# Mutating a minibinder against a Brix domain protein

A lone tyrosine sits in a loop at the binding site of our target, a probable Brix domain-containing ribosomal biogenesis protein from Methanobrevibacter. It shares the site with helical leucines and many acidic side chains. All structures and binding effects here come from computation, and none is measured in a laboratory.

Target sequence: MLISTSRKPSQKTRKFCKNLAHATGFTSVNRGKMNMRELLLKALEVDEYNLAIVNEIKGNPSRISFYSNKGEILLTLLIGATIENEKMNIAPSQLKIVSEVDELNVLGEIFDFDLVDKAEDNYILISKSDDSPARIYFINKFGDRLNFQINVKKIIEVSND

Starting binder, 89 residues: SLEEVEQELRELAALRKKAPRIFAENLQKAKVKFLRKMAEGSGEERAEITRRYQKKVRTILEEYPVIQMYQEEKLQRLLRERARAKRQQ

A model of the two together, with the target as the first chain:
């Protein structure tokens, strides 16, 4: 997946995109002057599947919108994230998704990762949460949970019209 | 600048040349994943694995002409910018 931002992103938003790219093996690029269609051409150029745009509120990464390669909205998440400097120790080509939240099972298709019932290591855990619709954790190739995590505050699915 | 526009034109031309191969490779990747999952999947899962594969192939085939349109739009914009930059030297 190609990861980019709104224009003129904060340092926190840049760091979030870097962490997400490192945890997944996705490619993060600066927005620059690119419009949406040019970002989709960039995704093709670097051989990435789909596009994520991170938007901020008051300098904090607060929204991720996922787009198809033809620019159709697939999913939008309102988020809070931890921003950490840490070694990821993930093998991205073998990364899987374990999901406890059915509304987010679509992330398997969006990320092009296998959705599996169980994994011991090297996976994304989409977990139920007491105070939000979900939390997304990253478990490295040693079975250790990273400090980097995403609180999913709201799930906004593709238009139902 | 003229130099920046000429560089973008070269990059776009290179992308247009390789785009058909990228889409063919994406179709092949989808097929390889499908065959692997069918070999691993139970009978109950195979119908869903097939449905997802067919959706993926349809999505890739639908995306190709749209990306070609975006490439043409960028080309026309860059040609106008080049013409303007040449007049201003």

That tyrosine is the target's Y49. The binder meets the site with two helices. Every mutation is in the binder, and each mutant is made from and compared with the parent, the best design so far.

1. E62K+V66G changes two helix 2 residues that meet target K70, E62 through a salt bridge and V66 through packing. Should the binder carry this pair, its predicted affinity will fall sharply. No reliable bound arrangement emerges. The new lysine may repel target K70, while glycine removes a packing side chain and tends to destabilize helices.

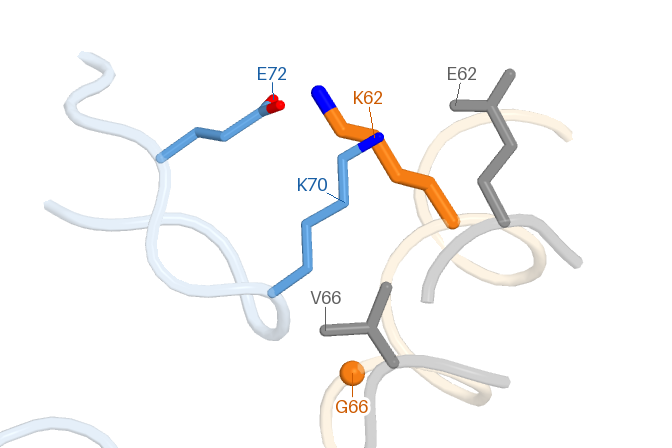
E62K+V66G is laid onto the parent's pose near target K70 and E72, with old side chains gray, new ones orange and target residues blue. In every panel, a dashed line is a polar contact in that particular model; the text counts only contacts that most of the models share.

2. K29R+R52L replaces K29 on helix 1, salt-bridged to target D47, and R52 on helix 2, which has no lasting contact. With the parent as the baseline, the pair raises predicted affinity, and both mutations carry forward. R29 keeps the bridge, and L52 rests against target E109. Either the added packing or arginine's broader charged group could be responsible.

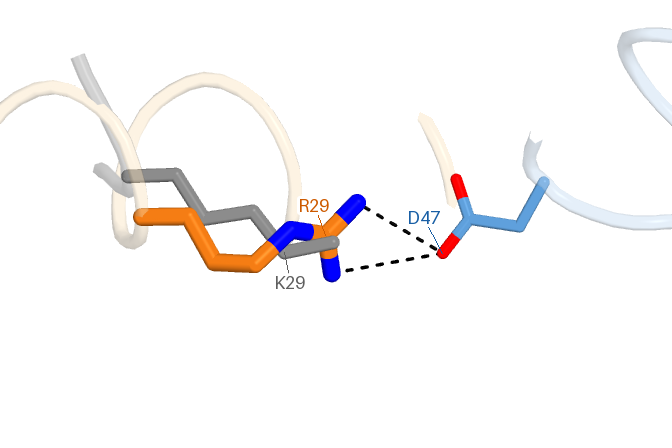
K29R is shown beside target D47.

3. I60L alters a helix 2 residue with no stable hold on the target. Here the mutation greatly lowers predicted binding. L60 reaches target Y49, while the binder's K56 stops packing there. Binder K18 replaces R29 in bridging to target D47, and binder I67 meets target N69. Leucine may shift its neighbors in this parent, but these exchanges hardly explain so large a drop.

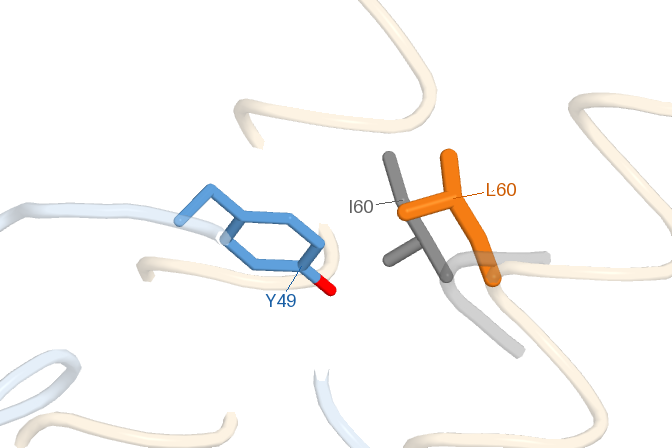
I60L is shown beside target Y49.

4. R36K+Y70Q+E73P changes R36 and E73, which bridge to target D114 and R37 respectively. It also replaces Y70 on helix 2, which lies against target R37, L40, L41 and K70 and hydrogen-bonds to that lysine's backbone. Given these mutations, the model would expect greatly diminished binding. The binder cannot be placed with confidence. Losing the ring and putting proline in a helix are both plausible causes.

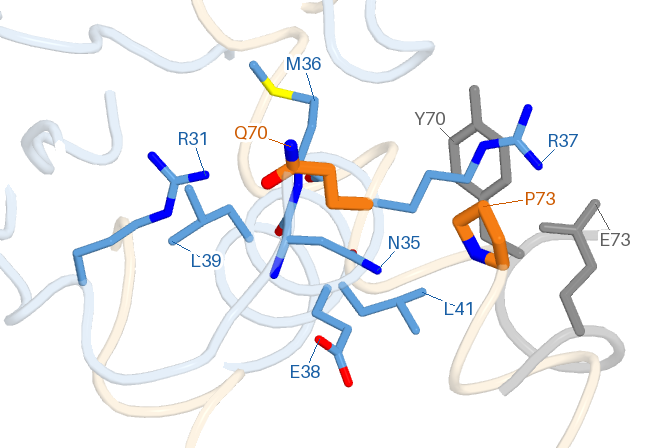
Y70Q+E73P is laid onto the parent's pose near target R37, E38 and L41.

5. I22M+Y70E replaces the same ring along with I22, a helix 1 residue touching target L44. It would seem that the pair leaves predicted affinity far lower. No convincing complex forms in the model. Glutamate probably suits the target's leucines poorly, since burying a charge is costly, though methionine may contribute.

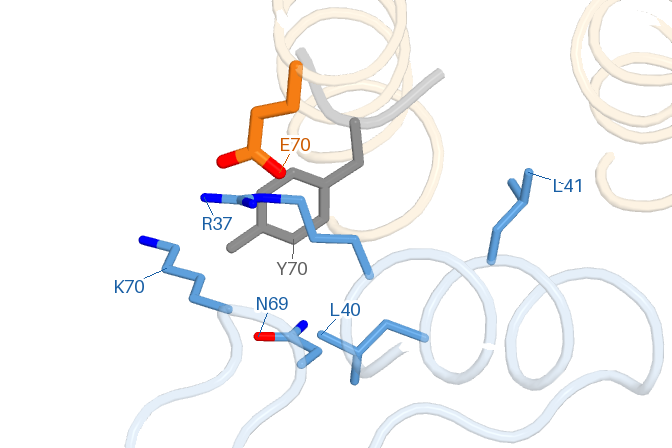
Y70E is shown among target R37, L40, L41, N69 and K70.

6. L52H+Y70W changes L52, which rests on target E109, and enlarges the ring beside target L40 and L41. Should the binder carry both, its predicted affinity will fall. H52 still meets target E109, but W70 loses target L41 and the backbone hydrogen bond. Salt bridges from binder R29 and K55 also disappear. Tryptophan may be too bulky to sit as tyrosine does.

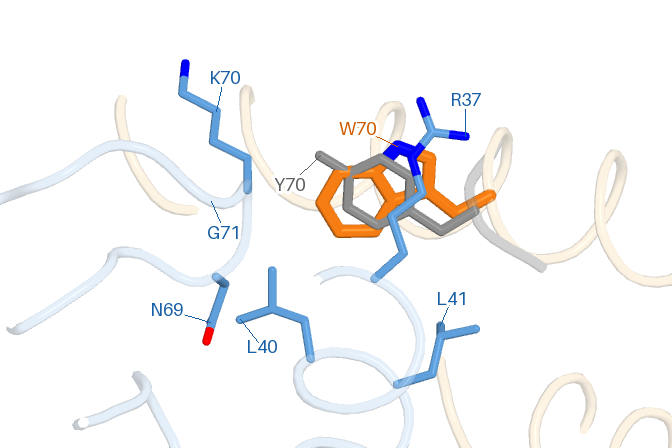
Y70W is shown among target R37, L40, L41 and K70.

7. E44A+I60L+Y70F changes E44 and I60, helix 2 residues without lasting contacts, and removes the hydroxyl from Y70, which bonds to the target's K70 backbone. With the parent as the baseline, the trio raises predicted affinity and carries forward. F70 keeps tyrosine's packing partners without the hydrogen bond, A44 and L60 make no steady contact, and binder N26 gains a hydrogen bond to target D47. The hydroxyl thus looks dispensable. Notice that I60L, harmful alone, is tolerated in this company, although we cannot assign the gain to one mutation.

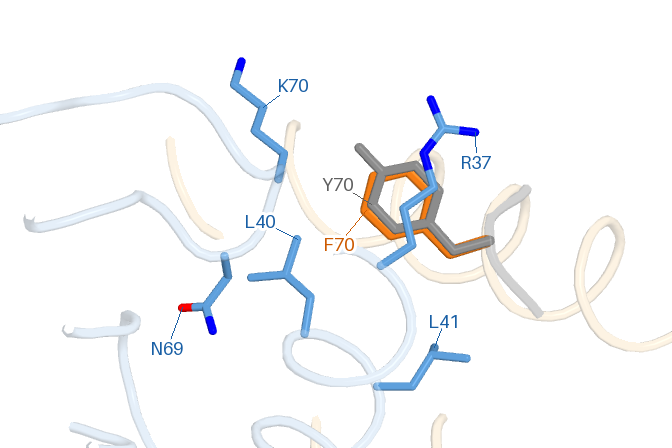
Y70F is shown among target R37, L40, L41 and K70.

8. N26W replaces the helix 1 asparagine that now hydrogen-bonds to target D47. Here the mutation raises predicted binding, and this mutant becomes the parent. W26 still bonds to target D47 and also lies against target L44, Y49 and N69. Binder L60 now packs against target Y49, and binder E63 hydrogen-bonds to it. This single mutation earns the credit, probably because tryptophan combines a broad surface with a hydrogen-bond donor.

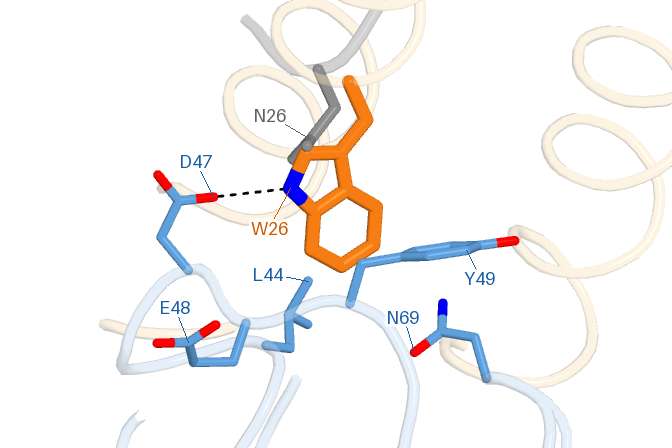
N26W is shown among target L44, D47, Y49 and N69.

9. W26Q+Q71I exchanges that tryptophan, which spans target L44, D47, Y49 and N69, and Q71 on helix 2, which touches target L41. Given this pair, the model would expect diminished binding. I71 still touches target L41, but Q26 retains only target Y49. The missing ring is the likelier cause.

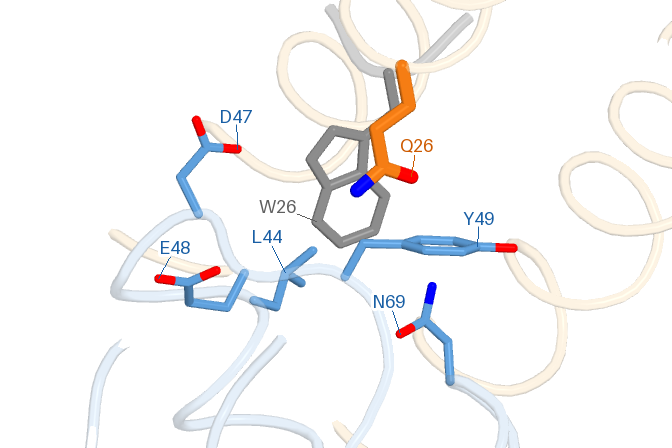
W26Q is shown among target L44, D47, Y49 and N69.

10. L15M+K18T falls on helix 1, where L15 nestles against target L41, L44 and E45, and K18 only grazes target E45. It would seem that the pair leaves predicted affinity lower. M15 loses target L44, and T18 has no lasting partner. Branched leucine may fit this surface better than flexible methionine, though contacts shift elsewhere too.

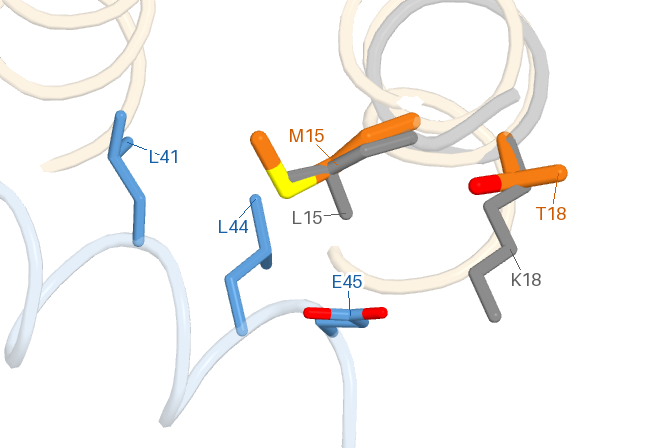
L15M+K18T is shown beside target L41, L44 and E45.

11. I67L+K74R changes helix 2 residues that touch target N69 and L41 respectively. Should the binder carry both, its predicted affinity will hold roughly steady, so the parent stays. Both contacts survive and R74 adds a salt bridge to target E38, while binder F23 leaves target L44. These changes may offset each other.

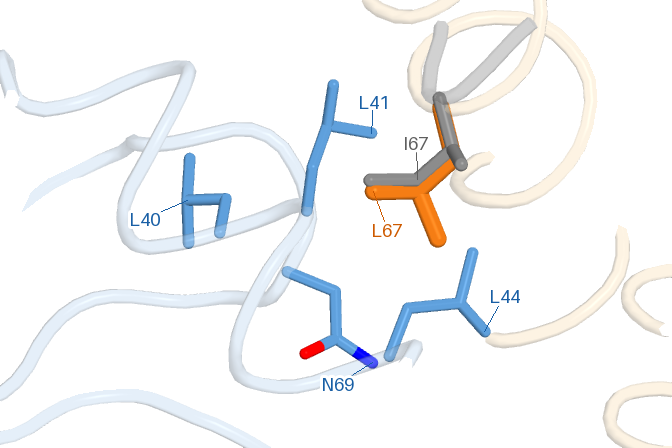
I67L is shown among target L40, L41, L44 and N69.

12. W26R+K56T+F70L replaces W26 and K56, which both lean on target Y49, and F70, which meets target R37, L40, L41 and K70. With the parent as the baseline, the trio lowers predicted affinity. R26 bridges to target D47, bonds to the target's E48 backbone and keeps target Y49, but gives up target L44 and N69. T56 loses contact, and L70 misses target K70. The new polar contacts apparently fail to repay the lost packing.

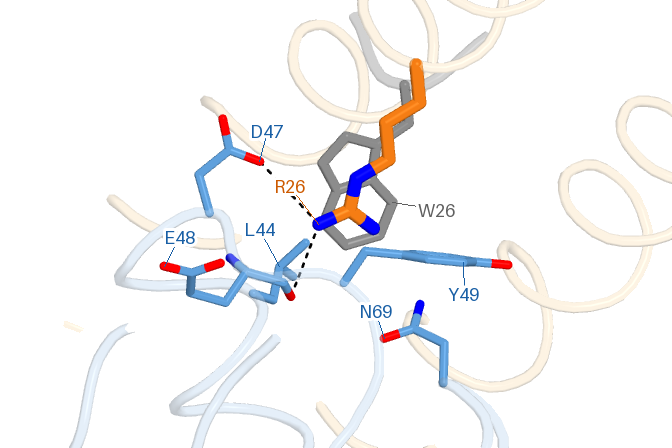
W26R is shown among target L44, D47, E48, Y49 and N69.

13. R36E+E63H+Q71D changes R36, bridged to target D114, and Q71, resting on target L41. It also replaces E63 on helix 2, which hydrogen-bonds to target Y49 and N69. Here the combination greatly lowers predicted binding, and the model finds no trustworthy placement. Repulsion from target D114, lost hydrogen bonds and a charge beside leucine could each contribute.

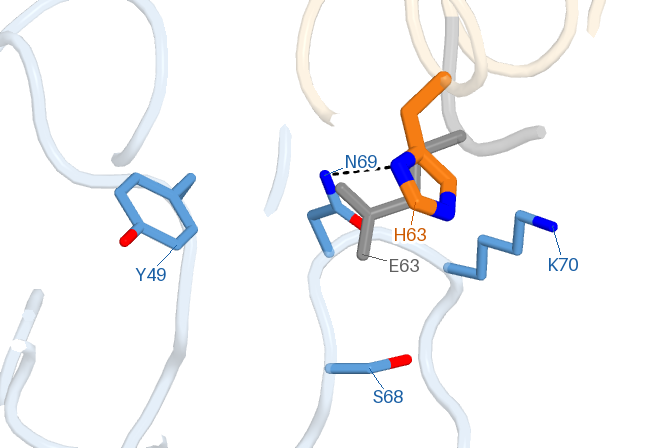
E63H is shown among target Y49, S68, N69 and K70.

14. F23M+W26F+F70W alters F23 and W26, which both touch target L44, and F70, whose partners include target L41. Given these mutations, the model would expect greatly diminished binding. M23 loses steady contact, and F26 touches only target D47 and Y49, without the hydrogen bond. W70 gains target N69 but again misses target L41. Aromatic rings appear not to be interchangeable here, although no mutation is isolated.

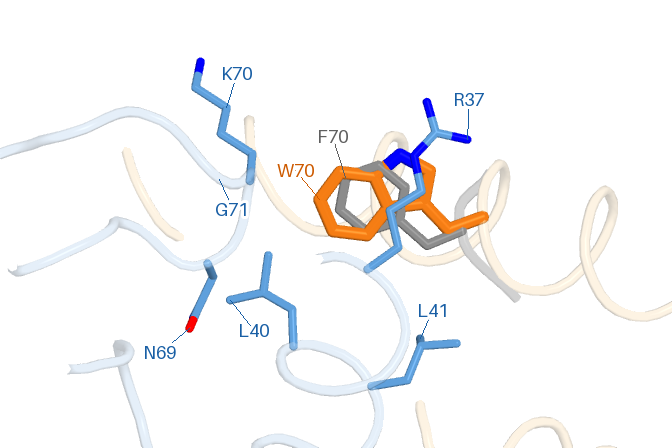
F70W is shown among target R37, L40, L41, N69 and K70.

15. E63Y+V66W replaces E63, hydrogen-bonded to target Y49 and N69, and V66, which lies against target K70. It would seem that the pair leaves predicted affinity lower. W66 adds target L40, but Y63 merely packs against target N69, which binder W26 and I67 no longer reach. The larger rings may crowd this region while sacrificing glutamate's hydrogen bonds.

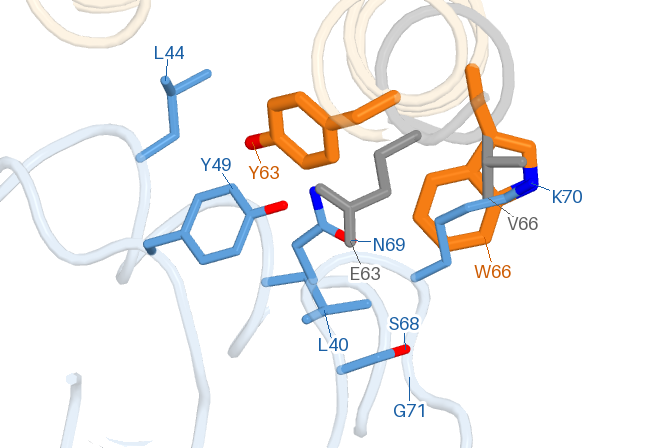
E63Y+V66W is shown among target L40, Y49, N69 and K70.

The best design is mutant 8, which carries N26W+K29R+E44A+R52L+I60L+Y70F. It is predicted to bind far better than the starting design, with a confidently modelled interface.

Final sequence: SLEEVEQELRELAALRKKAPRIFAEWLQRAKVKFLRKMAEGSGAERAEITRLYQKKVRTLLEEYPVIQMFQEEKLQRLLRERARAKRQQ

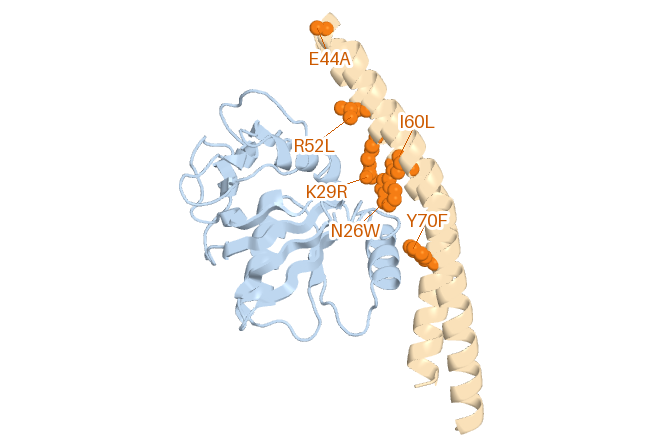
The final complex shows the target in pale blue and the binder in pale orange, with side chains that differ from the start as orange spheres.

The predictions favor a binder that covers the target's leucines and Y49 with well-fitted side chains. The clearest case is tryptophan at binder position 26, which packs broadly while bonding to target D47. Position 70 appears to suit phenylalanine or tyrosine, both of which reach target L41 and K70. Binder L15, I22 and F23 cover target L44, and E63 supplies hydrogen bonds to target Y49 and N69.

Around this center, the favored design matches charges. Binder R29, K33, R36, K55 and R77 face acidic residues, while E62 and E73 meet target K70 and R37. Although the evidence comes from combined mutations, the predictions argue against reversing such charges, placing acids against the leucines, putting glycine or proline in helix 2, or installing bulkier rings at binder positions 63, 66 and 70.